A tryptophan sits on a strand of YafY, a putative DNA-binding transcriptional regulator from Paenibacillaceae, offering a broad ring for a partner to pack against. This protein is our target, and the binder is a 63-residue miniprotein.

Target sequence: MGSIREAMLEGKKLRFTYHKRVAGSDGNRVTVRTVSPFGLAHDEQNGWLLVAFCDLREDIRHFRVSRISDLTVTDDTFQTPDNFNLQSYRPKDTRSIWVCALFNPEITDKVEEANNYYMETAESKEDGYHVTFRVRQPEELLSWILGWGADVVVTEPESFKNRVREEIEKMKERY

Starting binder: HRLSPAELRAARAEAKRRLEKALNDDNMSAEDRETLRQMIEQGEVFTIEVDGVPIFVISLPPQ

Backbone model:
């Protein structure tokens, strides 16, 4: 954290090794990044994030601080672009995959109260509470869905329904 | 859509409270906690929304 603070105050670029959760297009999970730090952020799901312009990607990226190693402050300076305002900055929404699930009607209030981040639409019908989610990848919902146990079934897409079924079979084998 | 000055102050105060609450992580070192506390006090603090989720931000303009 101290080097990040120093770089922001001095207008200097950072260099670090970044440990990606998902391998890039070249299969590499570890990359060296040089970035222009604009701010630190916190969100409940991801924790502490470094918001910075990434030279490699030529775009603003969010880096999980917990995945940064070997952080150094470089001698290279940067300036925030005149037309950039971090307060109005909105990253592109890359959630392009839809997941549909049916919850037992008895737990509708609990599902509403949970207010899952990915929920897009919800409708109560005679057979239960129908919810759609918008995600980058369905795996983002797996543990949360499993937490509802038999009170939920994934209806779409078939590939994620199968993924959930597969996990349930693994769980069954442990008992 | 623009917030009034009073609304902006209230939003800043809420973002500051949420960032200070985030410092109550038992896995955070005392050094990192103090550095972040200083940044919250020195910097501009605000909220952005990503996919309906609030993200609380600290910005430190260069000296």
């Amino acid at each position: 954290m101290g080097s990040i603070r120093e770089a922001m105050l001095e207008g200097k670029k950072l260099r670090f090794t970044y440990h990606k959760r998902v391998a890039g297009s070249d299969g590499n999970r570890v990359t060296v990044r040089t970035v222009s730090p604009f701010g630190l952020a916190h969100d409940e799901q991801n924790g502490w994030l470094l918001v910075a312009f990434c030279d490699l990607r030529e775009d603003i990226r969010h880096f999980r601080v917990s995945r940064i190693s070997d952080l150094t402050v470089t001698d290279d300076t940067f300036q925030t672009p005149d037309n950039f305002n971090l307060q109005s900055y909105r990253p592109k929404d890359t959630r392009s995959i839809w997941v549909c699930a049916l919850f037992n009607p008895e737990i509708t209030d609990k599902v509403e109260e949970a207010n899952n981040y990915y929920m897009e639409t919800a409708e109560s019908k005679e057979d239960g509470y129908h919810v759609t989610f918008r995600v980058r990848q369905p795996e983002e919902l797996l543990s949360w869905i499993l937490g509802w146990g038999a009170d939920v079934v994934v209806t779409e897409p078939e590939s994620f329904k199968n993924r959930v079924r597969e996990e349930i079979e693994k769980m069954k084998e442990r008992y | 859509h623009r917030l009034s000055p009073a609304e902006l102050r209230a939003a800043r105060a809420e973002a500051k409270r949420r960032l200070e609450k985030a410092l109550n992580d038992d896995n955070m070192s005392a050094e990192d906690r103090e550095t972040l506390r200083q940044m919250i006090e020195q910097g501009e603090v605000f909220t952005i929304e990503v996919d309906g989720v609030p993200i609380f931000v600290i910005s430190l303009p260069p000296q």

Nothing here is measured in a lab: structures and outcomes alike are computed. Substitutions are always in the binder, and the residues they touch, including that tryptophan, W48, are the target's. Each round builds on the running best, which changes only where stated.

Problem: Round 1 tries Q38→R, E49→M, L60→R and P61→R. L60 rests against target R5, M8 and L9, while the others only graze the target. How does the variant fare?

Solution: It is predicted to fare far worse, with no reliable docking arrangement. Putting arginine on a greasy patch beside target R5 may contribute, but no substitution is isolated.

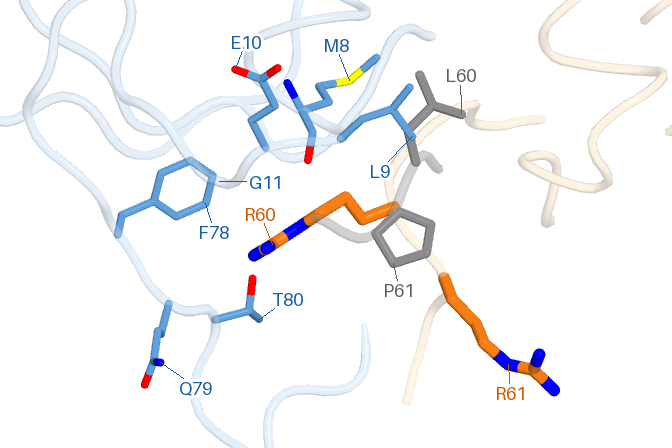
L60→R and P61→R near target M8 and L9, with old side chains gray, new ones orange and target residues blue. Only one of the repeated predictions is pictured each time, with dashes for its possible hydrogen bonds; the text counts only contacts that most of the models share.

Problem: Round 2 makes H1→N at the binder's tip, which has no stable contact. How does predicted affinity compare?

Solution: It closely matches the running best. Asparagine makes no lasting contact either.

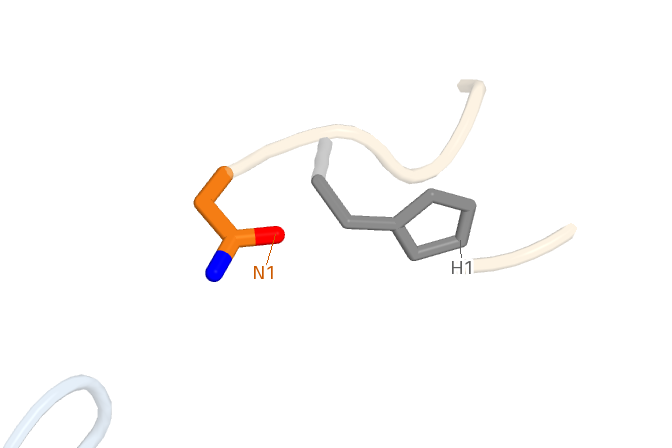
H1→N, with the old binder overlaid on the new pose.

Problem: Round 3 combines L23→R, T35→I, F46→I and V53→N. The old residues touch, respectively, target W48; M1 and R5; L86 and Q87; and Y117. Is predicted affinity enhanced?

Solution: No, diminished. The other positions keep their partners and I35 adds target G2, but R23 leaves W48. Losing that hydrophobic contact is a plausible cause.

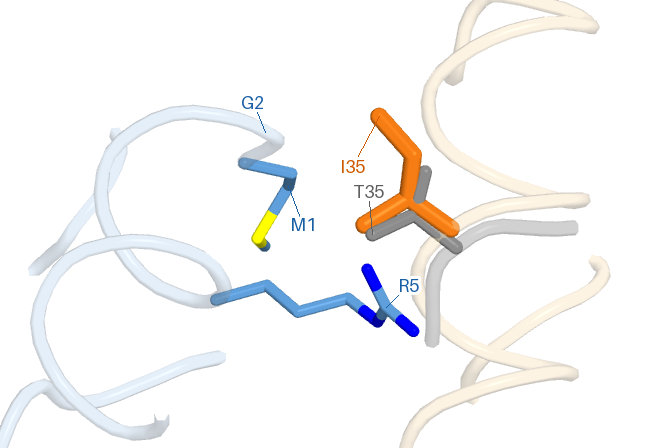
T35→I beside target M1, G2 and R5.

Problem: Round 4 tries F56→A on the binder's second strand, where the backbone hydrogen-bonds to target H42. Is binding lost?

Solution: No, it is predicted to be preserved. The backbone bond survives, suggesting the ring is dispensable, although binder S59 loses its hydrogen bond to target F38.

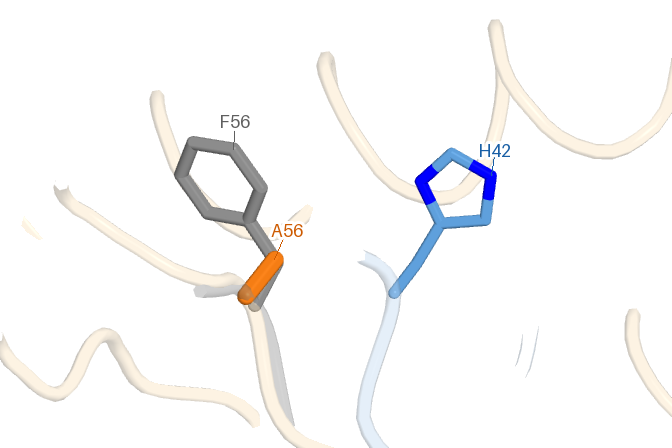
F56→A beside target H42.

Problem: Round 5 makes R18→Q, L19→M, F46→M and F56→P. R18 skims target E44, L19 meets W48, F46 covers L86 and Q87, and F56 pairs with H42. How does it fare?

Solution: About equally, by prediction. Q18 has no steady partner, but the other contacts hold and M19 adds target A41. Flexible methionine seems able to stand in at both hydrophobic positions.

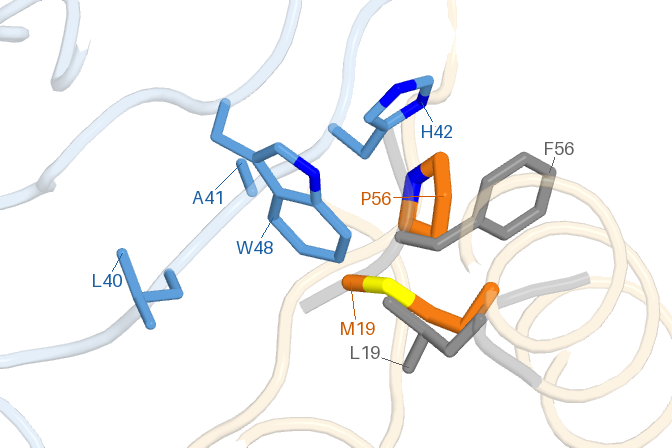
L19→M and F56→P near target A41, H42 and W48.

Problem: Round 6 tests L19→I, where the binder's first helix leans on target W48. How does predicted affinity compare?

Solution: It falls short. Isoleucine still touches W48, and binder S59 loses its bond to F38, which cost nothing evident in round 4. Perhaps branching next to the backbone suits this helix poorly; the contacts don't settle it.

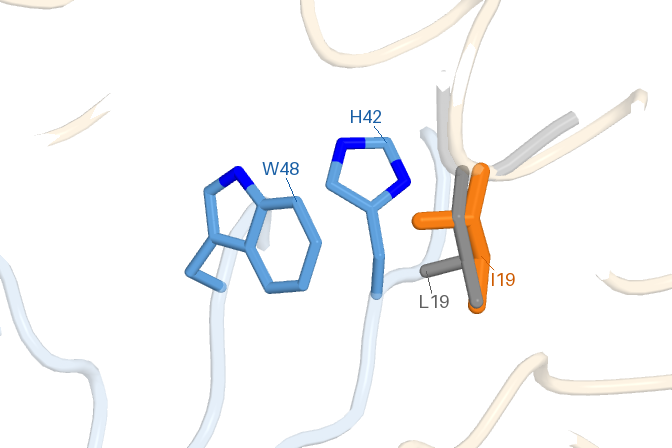
L19→I near target H42 and W48.

Problem: Round 7 combines L23→I, E44→D, V53→K and F56→A. L23 touches target W48, E44 brushes Q87, V53 lies against Y117, and F56 pairs with H42. Is predicted affinity enhanced?

Solution: Yes, and all four carry forward into a new running best. I23 and A56 keep their partners, D44 has none, and K53 hydrogen-bonds to the backbone of Y117. Binder D26 also gains hydrogen bonds to H42 and W48. These polar links may help, but the credit cannot be divided.

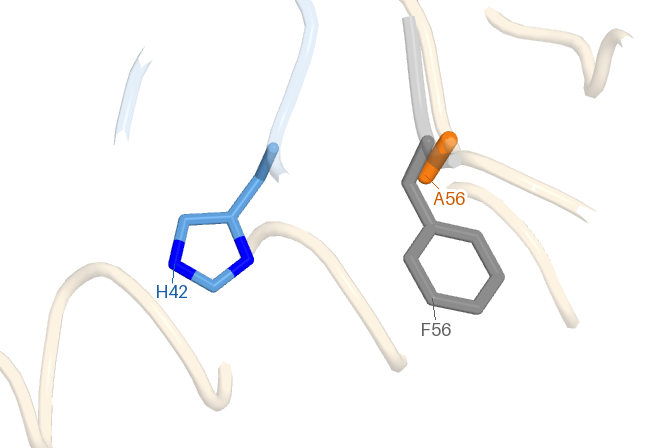
F56→A next to target H42.

Problem: Round 8 tries F46→Y, against target L86 and Q87, and A56→V, paired with H42. Is binding lost?

Solution: Yes, predicted binding declines. Y46 adds hydrogen bonds to the backbone of L86 and Q87, and V56 keeps its pairing, but binder D26 loses H42 and D51 loses R95. The local gain may come at the expense of fit elsewhere.

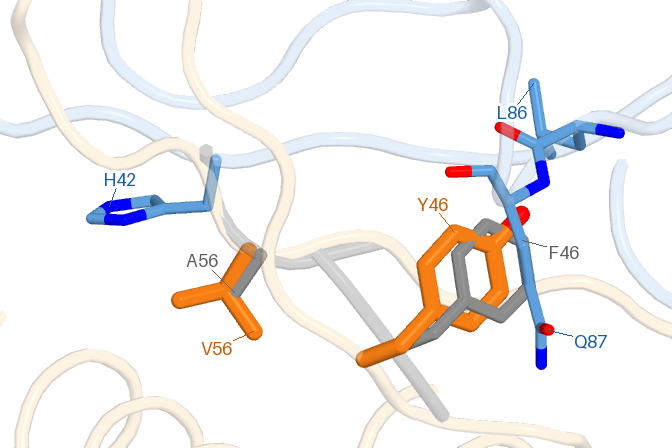
F46→Y and A56→V with target H42, L86 and Q87.

Problem: Round 9 makes M39→S and I58→W. M39 nestles against target R5, M8 and L40, and I58 pairs with the backbone of L40. How does it fare?

Solution: Far worse, by prediction. Serine loses methionine's contacts. W58 keeps the pairing and reaches R5, L40 and W48, while binder I23 and D26 lose hold of W48. The bulky ring may crowd them out, and serine probably leaves a gap.

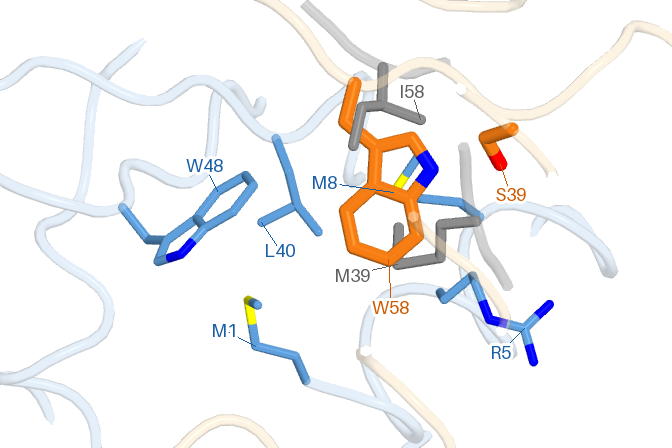
M39→S and I58→W among target R5, M8, L40 and W48.

Problem: Round 10 tries L19→F, Q38→E, T47→I and Q63→N. L19 meets target W48, Q38 and T47 graze R5 and Q87 respectively, and Q63 both packs against and backbone-bonds to L9. How does predicted affinity compare?

Solution: It falls short. F19 adds A41 and H42, but N63 keeps only its backbone bond, and binder D51 loses a salt bridge to R95. The larger ring might shift the binder, though other substitutions could be responsible.

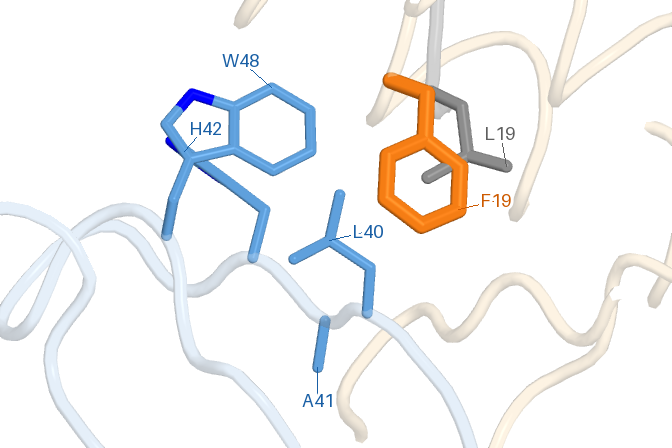
L19→F near target A41, H42 and W48.

Problem: Round 11 makes D26→S in a loop that hydrogen-bonds to target H42 and W48. Is predicted affinity enhanced?

Solution: No, comparable, so aspartate stays. Serine bonds to W48 but not H42, and binder K53 loses its bond to Y117. Neither lost link appears essential.

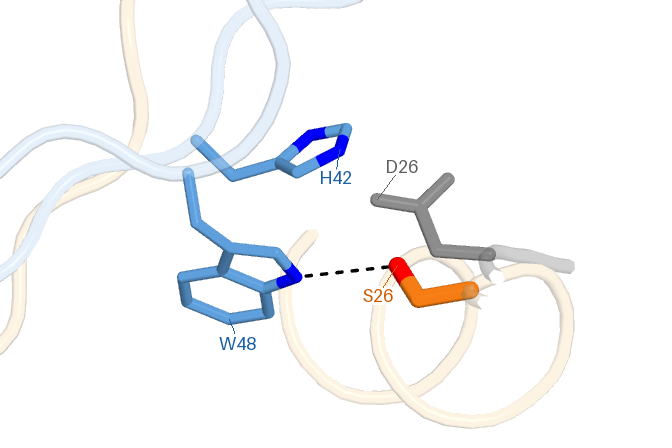
D26→S beside target H42 and W48.

Problem: Round 12 pairs H1→N with G43→L, both at loop positions without a steady partner. Is binding lost?

Solution: No, it is predicted to be gained, and both join the running best. L43 settles against target L9, binder S59 meets L86, and L60 forms a backbone bond with F38. Since H1→N alone was neutral earlier, the new leucine-to-leucine packing is the likelier cause.

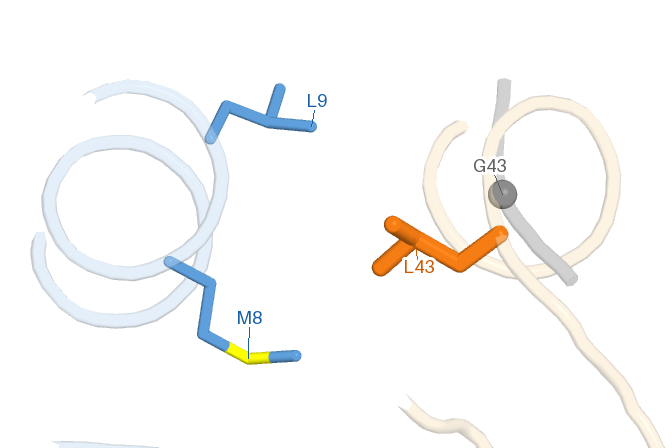
G43→L near target M8 and L9.

Problem: Round 13 applies D26→S to this updated binder, where aspartate still bonds to target H42 and W48. How does it fare?

Solution: It is predicted to fare better and becomes the running best. Serine again keeps only W48, so the contacts don't explain the difference from round 11. The effect may depend on the surrounding design.

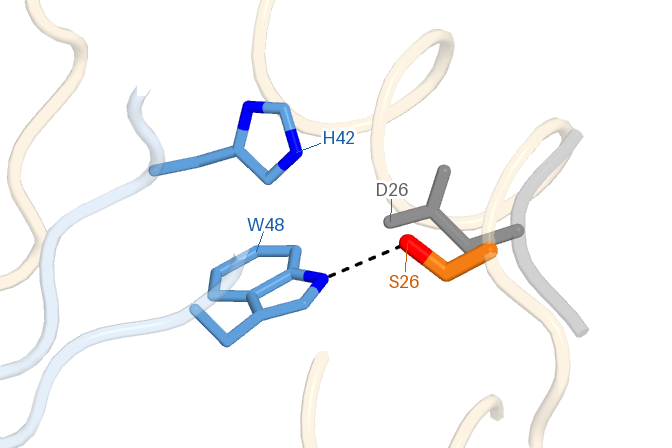
D26→S near target H42 and W48, with the old binder overlaid on the new pose.

Problem: Round 14 combines L8→R, I23→V, I48→L and A56→Y. Binder L8 has no stable contact, I23 touches target W48, I48 touches Q87, and A56 pairs with H42. How does predicted affinity compare?

Solution: It is a close match. Those contacts all persist, probably because the packing positions stay hydrophobic and position 56 works through its backbone.

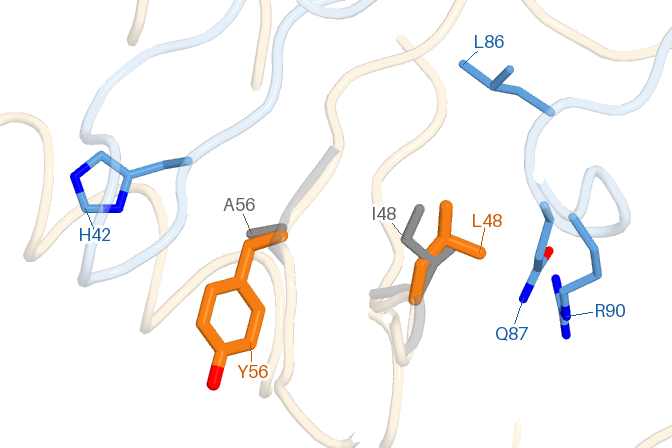
I48→L and A56→Y near target H42 and Q87, with the old binder overlaid on the new pose.

Problem: Round 15 tries Q42→Y, E49→F, I55→Y and I58→Q. Q42 hydrogen-bonds to target R5, E49 has no steady partner, I55 touches D43, and I58 pairs with L40. Is predicted affinity enhanced?

Solution: No, greatly diminished, and no convincing complex emerges. New rings and a polar strand residue could disturb either the fold or the interface.

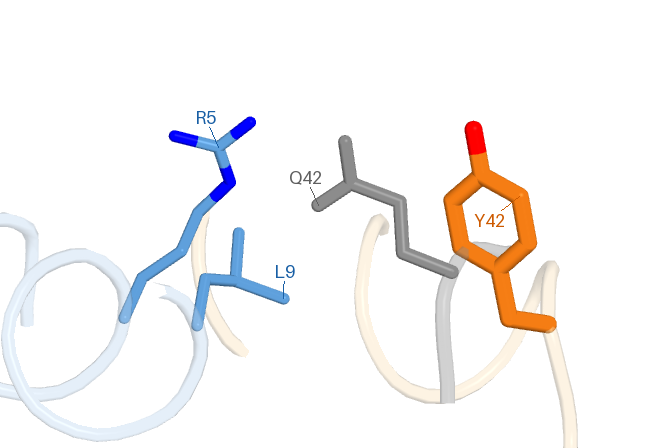
Q42→Y near target R5 and L9, with the variant overlaid on the earlier pose.

Problem: Round 16 makes I23→K, F46→V, I55→V and A56→Q. The old residues engage, respectively, target W48; L86 and Q87; D43; and H42. Is binding lost?

Solution: Yes, predicted binding declines. K23 hardly reaches W48, V46 loses L86, and V55 leaves D43. Binder K53 gains a salt bridge to D43, but apparently this cannot offset the thinner packing.

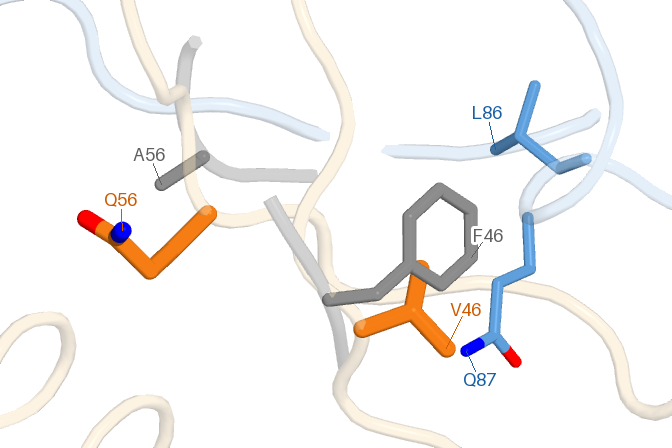
F46→V and A56→Q, with target L86 and Q87.

Problem: Round 17 tries I48→Q, I58→L, S59→P and P61→S. I48 touches target Q87, I58 pairs with L40, S59 meets L86, and P61 skims F84. How does it fare?

Solution: Far worse, by prediction. Q48 bonds to the backbone of Y89 and L58 keeps its pairing, but P59 makes only glancing contact. Binder M39 loses M8 and L40, and Q42 loses R5. Proline may distort the strand's end, though it is not tested alone.

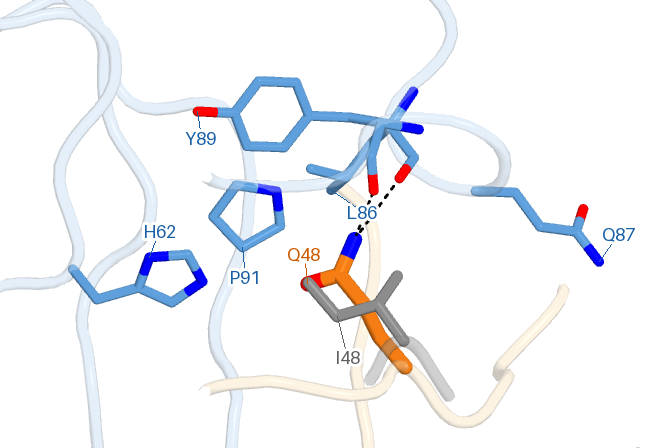
I48→Q near target Q87 and Y89.

Problem: Round 18 combines T35→Y, Q38→E, E49→W and P61→G. T35 rests on target M1 and R5, Q38 hydrogen-bonds to R5, E49 has no steady partner, and P61 brushes F84. How does predicted affinity compare?

Solution: It falls far short, with no trustworthy pose. All three variants lacking a pose make position 49 hydrophobic, which is suggestive, but each changes other positions too.

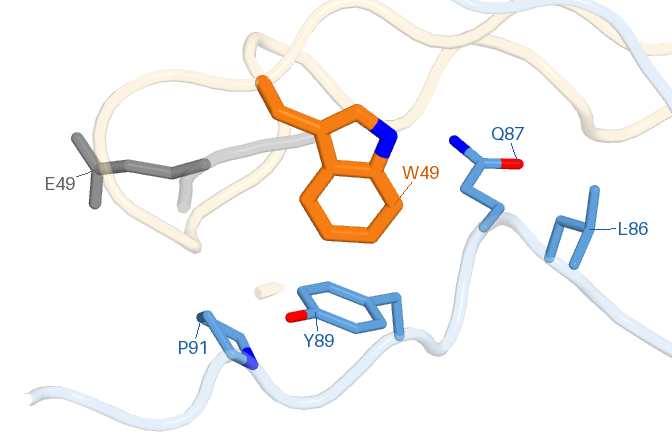
E49→W near target Y89 and P91, with the variant overlaid on the earlier pose.

The overall best comes from round 13 and carries H1→N, L23→I, D26→S, G43→L, E44→D, V53→K and F56→A. It is predicted to bind far better than the start, with a confidently modelled interface.

Final binder: NRLSPAELRAARAEAKRRLEKAINDSNMSAEDRETLRQMIEQLDVFTIEVDGKPIAVISLPPQ

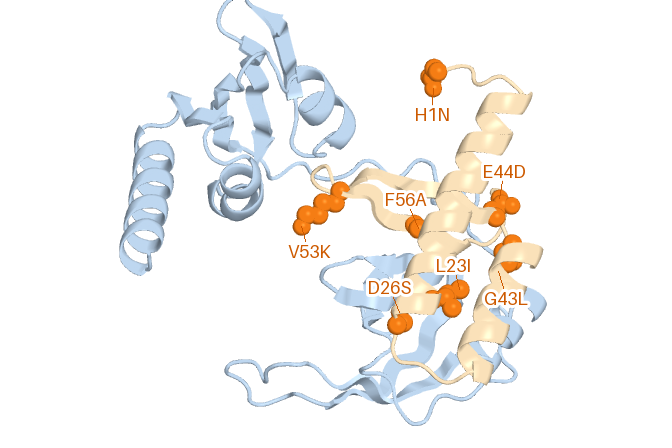
The final complex, target pale blue and binder pale orange, with changed side chains as orange spheres.

The predictions favor surrounding target W48 with leucine or methionine at binder position 19, an aliphatic residue at 23, and serine at 26 for a hydrogen bond. Along the target's first helix, they favor binder M39 and L60 against M8, L43 against L9, and glutamines at 38 and 42 bonding to R5. Binder positions 56, 58 and 60 pair through the backbone with target H42, L40 and F38, with 56 accepting varied side chains. Position 46 suits a sizeable hydrophobe over target L86 and Q87.

The modelled setbacks argue against isoleucine at binder position 19. More tentatively, since these changes came in groups, they argue against positive charge at 23 or 60, a small residue at 39, a bulky or polar one at 58, proline at 59, and hydrophobes at 49.